Client: The target is an LLM class flavin-dependent oxidoreductase from Actinomycetes: MRTGIVVTARPGVEELAVLAEELGFSSFWVYDTPMVNGDPFISLGLCAKATSRIKLGIGVTSPALRSSPAAAAAVASLNAIAPGRVICGIGTGNTARRTLGMLPTKMAELEAFTASMQDLTAGRETGYTEGDLARTIKFLHVGPYVNVTDPVEFVVAAFGAKAARIAGRRGAGVISFGLLAPEAWTAFDAARREAAREAGRPRRPSPT

The starting nanobody, numbered sequentially along its chain, is: EVQLVESGGGLVQAGGSLRLSCVASGITISDDDLAWYRQPPGNERDWVATIEKTTTKYADSVKGRFTVSRDNAKNTLYLQMNSLEPEDTATYYCWDDDYEIWGQGTLVTVSS

The predicted pose of the binder on its target:
């Protein structure tokens, strides 16, 4: 059985990560909610240093919070500290953003961000657009600085069918922090699997 | 500021009709995948209908009785509900699947 815990970013969070590992949790997640909590990547770096086996998750980042090269740099750096233990959660954050009166993010932006993150953290080139400027980007120096060799697991926070289909098309898992009834999970997972088949991808099990 | 606001709910006798509206502000919904959900008292939120660019889809329990539509000029999603039954009593919510945003809900009560 896979079990995870989500906590707020703050000093001392690594003590909770150690405890979660000792208690047999499979994953330990930190919210990416700037202006509300501390920085999740600083917190996860401390957790990565303090633990040896537990999976460490960003729960979740979004294109509204960070550019894909900045987020990929943080994720690949974390993966250098905790090789193969990083789970990158990606979502729009629009439920919380609407509550705070912030600008919404659309599903097309979410998919492009996910694709770019997957490319960069695997050491591949990706297209990146900033305003009217488009460039092909990649990590220039990987050996001593970042880890793009050990895979980073990607999950998409899905509250609807379109987000679940994005996960399927991208070969990513699905996660929901709102906890759904089992039949709701079945519907989201079915949508993810259908989108993966249409994109020619093997079925990928949900990490939650 | 960014909102989906439902209206048109109320008390209606079985066999009657209602038209629900969901008006968007702060975003444009004209190309979005949109849906109606309903939450019966004491129960979970159930899917009712979806409108996509080229298709509409309906839950089996409402097929032939409910029609989803949109008016892009008014930035509005509609649900026409005909032949209402007491089992249709619920709070009805609109959902924008492109932004993952819920409306606030409008109560429909169908009396026998």
């Amino acid at each position: 059985m896979r079990t995870g815990i989500v906590v707020t970013a703050r000093p001392g969070v690594e003590e909770l990560a150690v405890l979660a590992e000792e208690l047999g949790f499979s994953s330990f997640w930190v919210y990416d909610t700037p202006m509300v909590n501390g920085d999740p990547f600083i917190s996860l770096g401390l957790c990565a240093k303090a633990t040896s086996r537990i999976k460490l998750g960003i729960g979740v980042t979004s294109p509204a919070l960070r550019s894909s090269p900045a987020a990929a740099a943080a994720v690949a750096s974390l993966n250098a500290i905790a090789p193969g233990r990083v789970i990158c959660g990606i979502g729009t954050g629009n439920t919380a953003r609407r509550t705070l009166g912030m600008l919404p993010t659309k599903m097309a932006e979410l998919e492009a961000f996910t694709a770019s993150m997957q490319d960069l953290t695997a050491g591949r080139e990706t297209g990146y657009t900033e305003g009217d400027l488009a460039r092909t980007i990649k990590f220039l120096h990987v050996g001593p600085y970042v880890n793009v060799t050990d895979p980073v697991e990607f999950v998409v926070a899905a509250f609807g069918a379109k987000a679940a289909r994005i996960a399927g098309r991208r070969g990513a898992g699905v996660i929901s922090f709102g906890l759904l009834a089992p039949e709701a999970w079945t519907a989201f997972d079915a949508a993810r699997r259908e989108a993966a088949r249409e994109a020619g991808r093997p079925r990928r099990p949900s990490p939650t | 500021e960014v909102q989906l606001v439902e209206s048109g709910g109320g008390l209606v006798q079985a066999g009657g009709s209602l038209r629900l509206s969901c008006v968007a502000s702060g975003i444009t919904i004209s190309d979005d995948d949109l849906a109606w959900y309903r939450q019966p008292p004491g129960n979970e939120r159930d899917w009712v209908a979806t409108i996509e660019k080229t298709t509409t889809k309906y839950a089996d329990s409402v097929k032939g009785r409910f029609t989803v539509s949109r008016d892009n000029a008014k930035n509005t999603l509609y649900l026409q509900m005909n032949s209402l039954e007491p089992e249709d009593t619920a709070t009805y919510y609109c959902w924008d699947d492109d932004y993952e945003i819920w409306g606030q809900g409008t109560l429909v009560t169908v009396s026998s």

Consultant: All structures and binding effects here are computed predictions, not measurements.

Client: Could p.Asp33Lys, p.Asp97Lys, p.Tyr99Gln and p.Ile101Phe together cost the binder some of its grip?

Consultant: Yes, the predicted grip loosens, so the starting design remains the reference. There, binder Asp33 in CDR1 forms a salt bridge with target Lys162. In CDR3, Asp97 hydrogen-bonds to the backbone of target Ala161 and Lys162, Tyr99 lies along target Pro104 to Lys106, and Ile101 meets target Arg98. The mutant has no reliable placement. New lysines near target Lys162 may be repelled, but no single swap can be blamed.

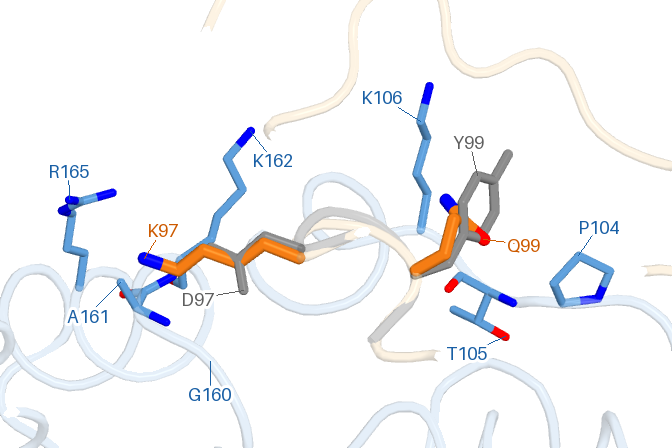
Swaps p.Tyr99Gln and p.Asp97Lys are overlaid on the earlier pose near target Pro104, Lys106 and Lys162, with old side chains gray, new ones orange and target residues blue. Throughout, dashed lines are the polar contacts of just the one model drawn; only those that persist from model to model count as bonds in the text.

Client: Is the interaction likely to be reinforced by p.Asp97Gly?

Consultant: No, it is predicted to be undermined. Glycine has no carboxylate to accept hydrogen bonds from the backbone of target Ala161 and Lys162. That probably removes an anchor, though the mutant's pose is uncertain.

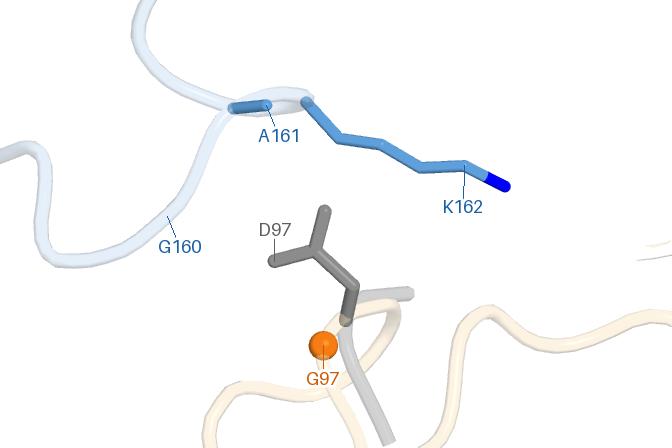
The p.Asp97Gly swap is shown beside target Gly160, Ala161 and Lys162.

Client: Consider p.Ile101Trp. Does it raise, lower or preserve binding?

Consultant: It raises predicted binding, and this mutant becomes the reference. Isoleucine rests only against target Arg98, whereas tryptophan also reaches target Asn94 and Pro104. Its broad ring plausibly covers surface that the smaller side chain leaves open.

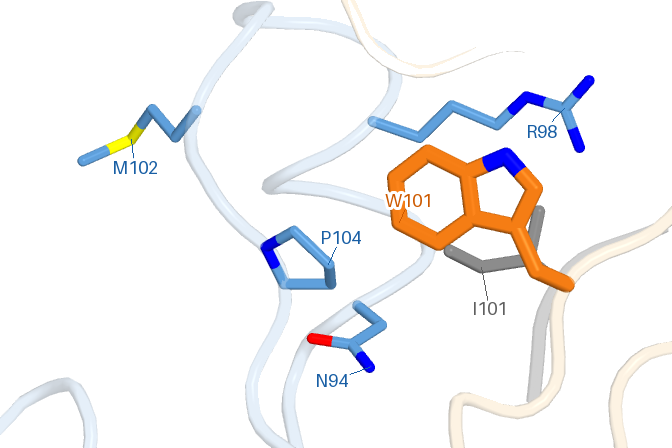
The p.Ile101Trp swap appears among target Asn94, Arg98, Met102 and Pro104.

Client: What consequence does p.Trp101Gln have for binding?

Consultant: Modelled binding becomes weaker. No dependable pose emerges, but a flexible, polar glutamine seems a poor substitute for a ring spanning target Asn94, Arg98 and Pro104.

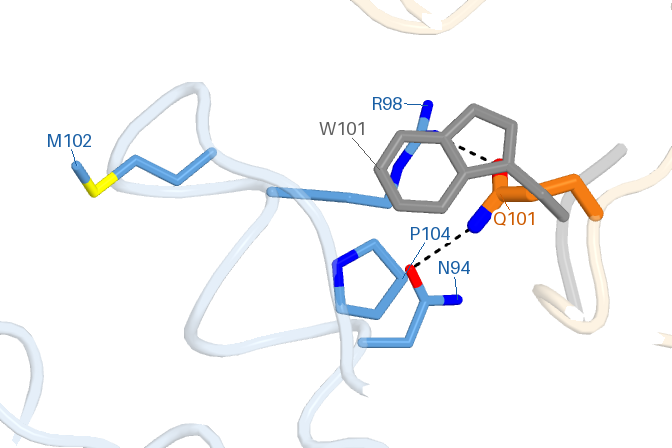
Target Asn94, Arg98 and Pro104 are drawn around p.Trp101Gln.

Client: Is the binder worse than the reference after p.Tyr99Val?

Consultant: No, it is predicted to bind far better and becomes the new reference. Valine keeps the backbone hydrogen bond to target Asn94 and the packing against target Pro104 and Lys106, while giving up Thr105. Binder Asp98 stops leaning on target Lys106, but new hydrogen bonds join the binder's Thr28 backbone to that lysine, and binder Trp101 to the target's Asn94 backbone. The smaller side chain may let the neighbouring loops settle closer.

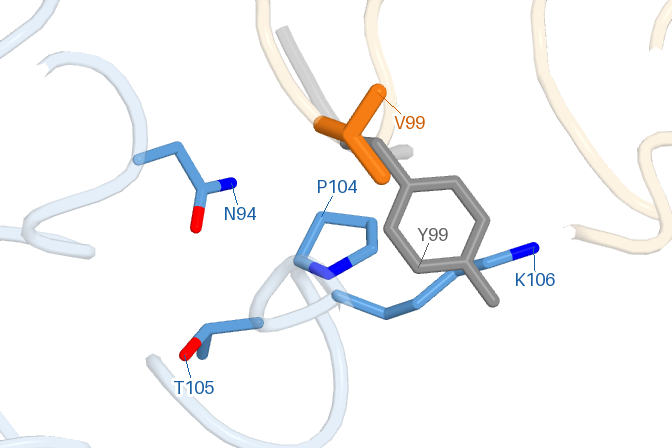
The p.Tyr99Val swap is shown with target Asn94, Pro104, Thr105 and Lys106.

Client: Does p.Thr28Gly impair binding?

Consultant: No, predicted binding is about the same, and the reference keeps Thr28. This CDR1 position bonds to target Lys106 through its backbone, which glycine also does, so the side chain appears dispensable.

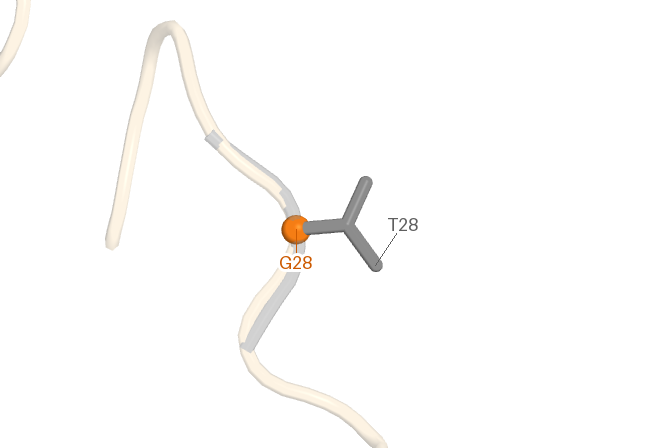
The p.Thr28Gly swap is shown with the old binder laid onto the new pose and no target residue near enough to draw.

Client: Could reverting with p.Trp101Ile cost the binder some grip?

Consultant: Yes, the computed grip loosens greatly. Tryptophan touches target Asn94, Arg98 and Pro104 and hydrogen-bonds to the Asn94 backbone, while isoleucine now holds no lasting contact. Both the ring's area and its NH donor probably matter.

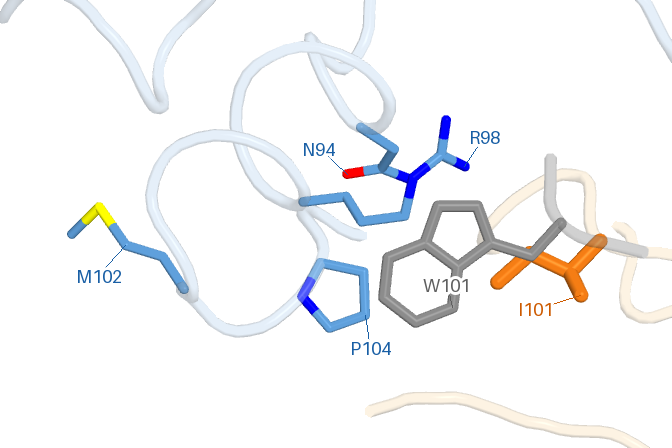
The p.Trp101Ile swap appears beside target Asn94, Arg98 and Pro104.

Client: Is p.Glu100Ser likely to reinforce the interaction?

Consultant: No, it is expected to undermine it severely. Binder Glu100 in CDR3 lies against target Met107 and Phe159 and hydrogen-bonds to the backbone of target Phe159 and Gly160. Serine only grazes Met107, apparently too short to reach those backbone groups.

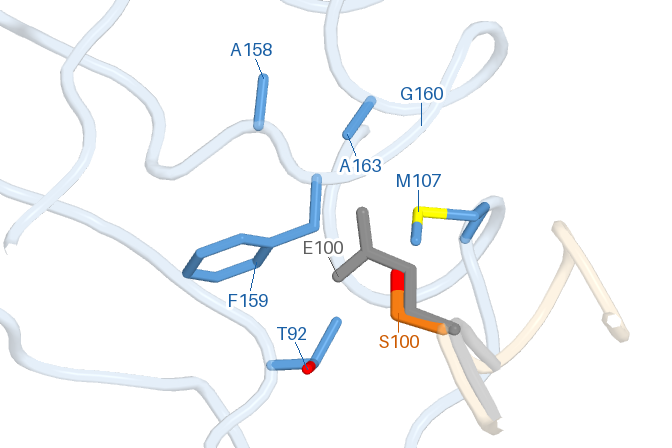
Target Met107, Phe159 and Gly160 are drawn around p.Glu100Ser.

Client: Consider p.Gly26Ser, p.Ile27Tyr, p.Asp97Asn and p.Glu100Phe together. Do they raise, lower or preserve binding?

Consultant: They lower predicted binding sharply, leaving no trustworthy pose. The binder loses both carboxylates that engage the target backbone from Phe159 to Lys162. That is a plausible cause, though it cannot be separated from the CDR1 swaps.

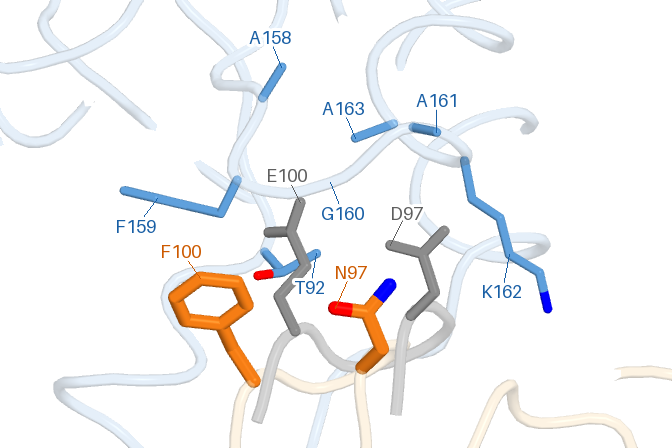
Swaps p.Glu100Phe and p.Asp97Asn are shown near target Phe159, Gly160, Ala161 and Lys162.

Client: What does p.Glu52Gln do to binding?

Consultant: Essentially nothing in the prediction, so the reference stands. Either residue at this CDR2 position only brushes target Arg165, suggesting that the negative charge contributes little here.

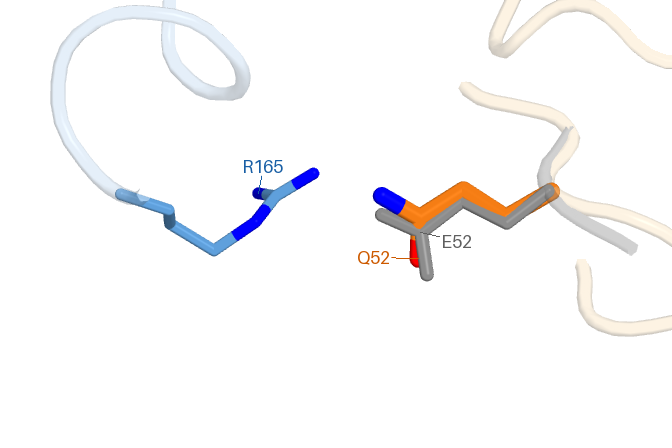
The p.Glu52Gln swap is shown with target Arg165.

Client: Does p.Val99Asp make this a worse binder than the reference?

Consultant: Yes, it is predicted to bind far worse. Aspartate trades valine's packing against target Lys106 for a salt bridge, while binder Thr28 and Asp32 lose their bonds to that lysine. Binder Asp33 also loses a salt bridge to target Arg165. New framework contacts, from binder Tyr37 to target Phe159 and Phe188 and from binder Glu44 to target Leu179, do not compensate. The added charge may compete for a lysine that already has partners.

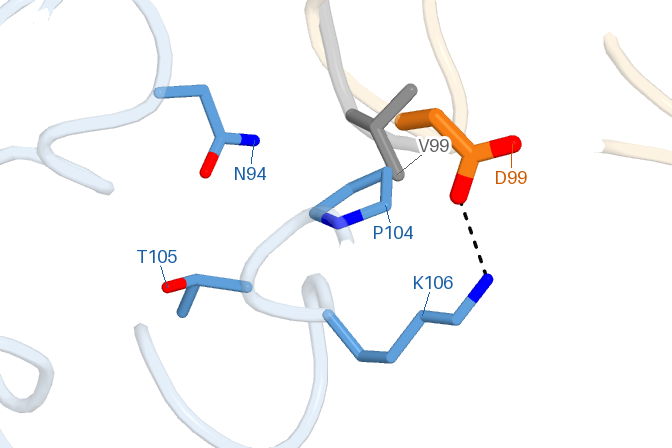
The p.Val99Asp swap appears beside target Asn94, Pro104 and Lys106.

Client: Do p.Glu52Asp, p.Asp97Thr, p.Asp98Thr and p.Val99Phe together impair binding?

Consultant: Yes, modelled binding is heavily impaired. In the reference, binder Asp98 forms a salt bridge with target Lys162 and pairs backbone to backbone with target Met107. Removing two acids near that lysine could hurt, as could enlarging binder residue 99, but the pose is too uncertain to say.

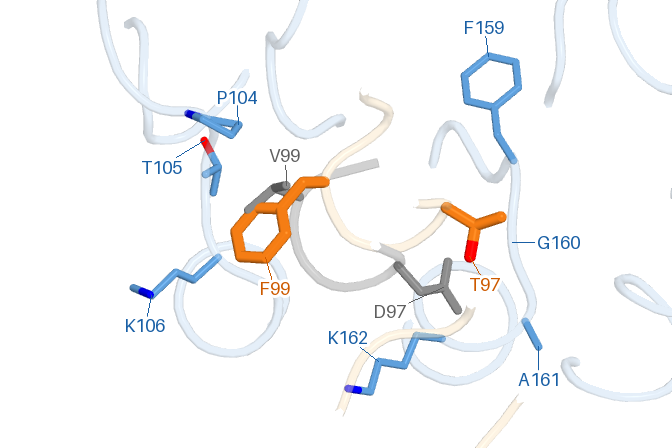
Swaps p.Val99Phe and p.Asp97Thr are shown with target Pro104, Lys106, Gly160 and Lys162.

Client: Could p.Asp97Val loosen the binder's grip?

Consultant: Yes, the predicted grip loosens a great deal. Valine still touches target Lys162, but loses the contact with target Gly160 and the hydrogen bonds to the Ala161 and Lys162 backbone. Binder Asp33 also loses its packing on target Lys162 and its bridge to Arg165. Nonpolar contact seems unable to replace the polar anchor.

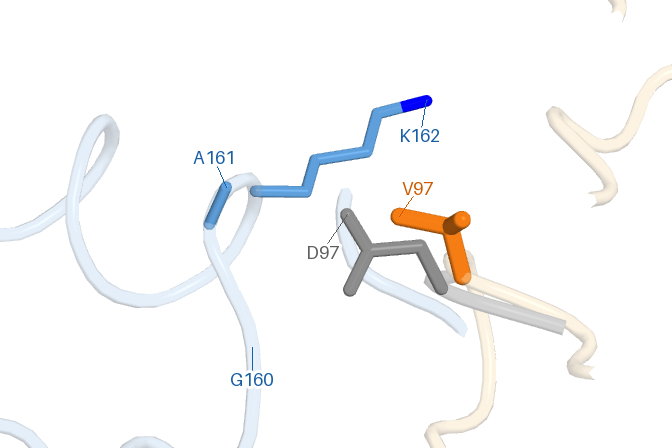
Target Gly160, Ala161 and Lys162 are drawn around p.Asp97Val.

Client: Is the interaction likely to be reinforced by p.Asp97Asn alone?

Consultant: No, the prediction has it undermined. Asparagine is close to aspartate in shape and stays against target Lys162, yet the same hydrogen bonds disappear, as does the bridge from binder Asp33 to target Arg165. This suggests that the site needs the charged carboxylate, a strong acceptor for backbone NH groups.

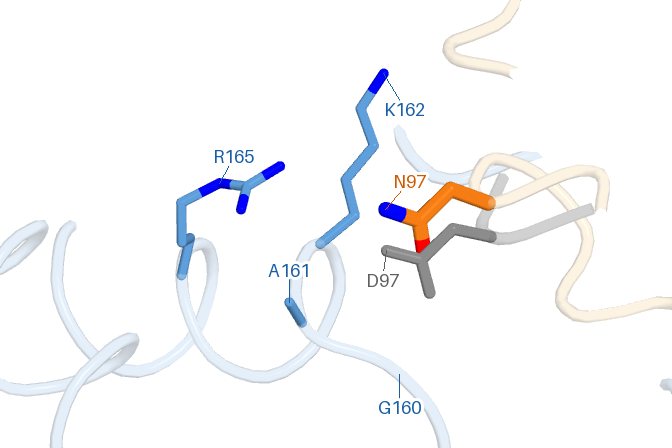
The p.Asp97Asn swap is shown near target Ala161, Lys162 and Arg165.

Client: Consider p.Gly26Arg, p.Ile27Tyr, p.Thr28Gly and p.Lys57Leu. Does the set raise, lower or preserve binding?

Consultant: It raises predicted binding, and all four swaps enter the reference. The contacts do not explain why. Like their predecessors, binder Arg26 skims target Leu103, Tyr27 rests on target Pro104, Gly28 bonds through its backbone to target Lys106, and Leu57 has no stable target partner. Binder Asp97 even loses its contact with target Gly160. No one swap can take the credit.

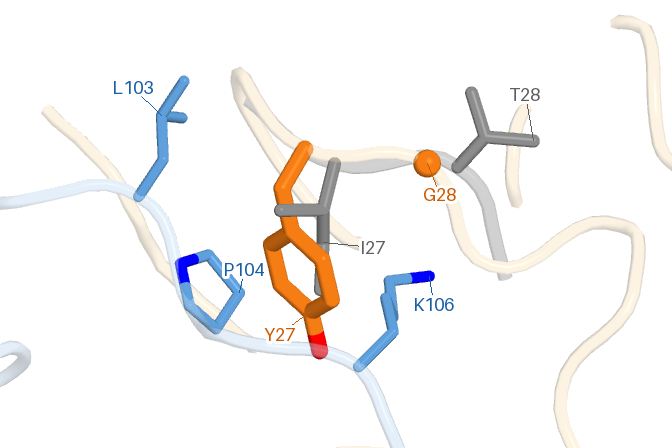
Swaps p.Ile27Tyr and p.Thr28Gly appear with target Leu103, Pro104 and Lys106.

Client: What consequence do p.Tyr27Ile, p.Thr55Ser, p.Val99Tyr and p.Trp101Ile have together?

Consultant: Computed binding becomes much weaker, with no convincing placement. The set removes binder Val99 and Trp101, each favored individually at the target's Asn94 and Pro104 surface. Their loss probably matters, although this mutant isolates neither.

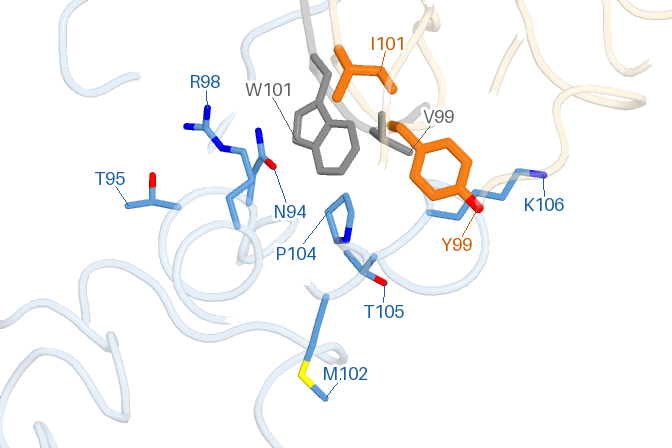
Swaps p.Val99Tyr and p.Trp101Ile are shown among target Asn94, Arg98, Pro104 and Lys106.

Client: Is the binder worse than the reference after p.Val99Ile?

Consultant: Yes, it is predicted to bind far worse. Isoleucine keeps valine's contacts and adds target Leu103, and binder Asp97 regains target Gly160, so the contacts do not account for the drop. The extra carbon may strain a close fit, but that is conjecture.

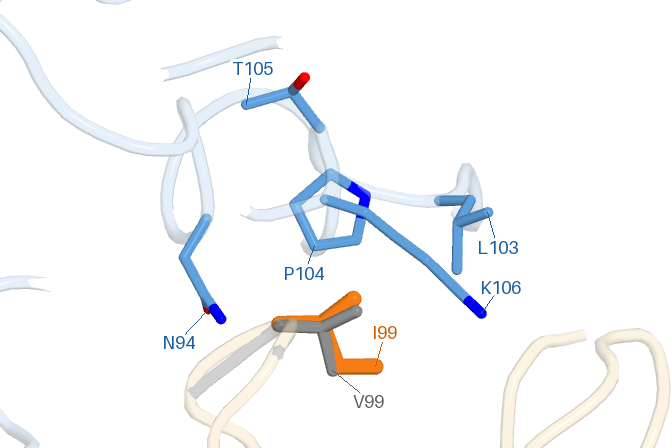
Target Asn94, Leu103, Pro104 and Lys106 are drawn around p.Val99Ile.

Client: Do p.Tyr27Trp, p.Gly28Trp, p.Asp98Trp and p.Glu100Leu impair binding?

Consultant: Yes, predicted binding is badly impaired, and the pose is unresolved. The new side chains cannot reproduce binder Asp98's salt bridge to target Lys162 or Glu100's hydrogen bonds to the target backbone. Three added tryptophans may also crowd the interface, but each swap's share is unknown.

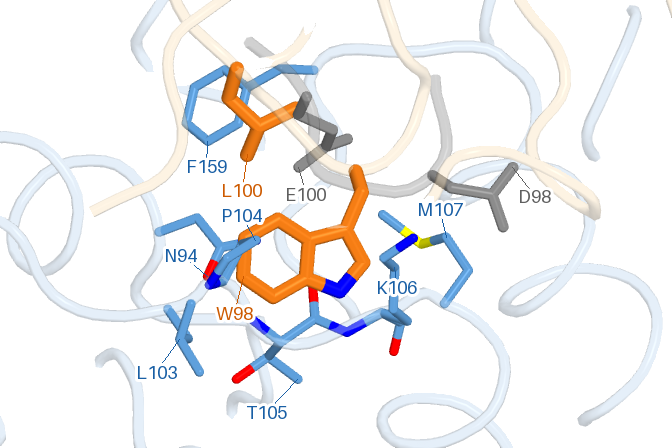
Swaps p.Asp98Trp and p.Glu100Leu are overlaid on the earlier pose near target Lys106, Met107 and Phe159.

Client: Which design comes out best overall?

Consultant: The one carrying p.Gly26Arg, p.Ile27Tyr, p.Thr28Gly, p.Lys57Leu, p.Tyr99Val and p.Ile101Trp. It is predicted to bind far better than the start, with a confidently modelled interface. Its sequence is: EVQLVESGGGLVQAGGSLRLSCVASRYGISDDDLAWYRQPPGNERDWVATIEKTTTLYADSVKGRFTVSRDNAKNTLYLQMNSLEPEDTATYYCWDDDVEWWGQGTLVTVSS

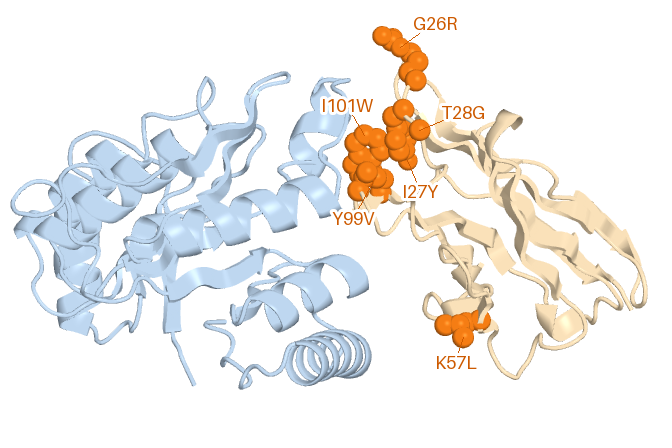
The whole final complex is shown with the target pale blue, the binder pale orange and side chains that differ from the start as orange spheres.

Client: What does this target want from a binder?

Consultant: The predictions favor a CDR3 that combines acidic anchors with closely fitted nonpolar side chains. Binder Asp97 and Glu100 supply carboxylates to the target backbone from Phe159 to Lys162. A compact valine at binder position 99 suits target Pro104 and Lys106, while tryptophan at 101 covers target Asn94, Arg98 and Pro104 and donates a hydrogen bond.

Around that core, binder Asp33 and Asp98 pair with target Lys162, Asp32 with target Lys106, and Trp95 rests on target Phe159, though no single swap tests them. Binder positions 28 and 52 tolerate glycine and glutamine, respectively.

The predictions argue against neutralizing binder Asp97, even with asparagine, shortening Glu100 to serine, shrinking Trp101, or making Val99 larger or acidic. At position 99, even a mutant that gains contacts is expected to bind much worse.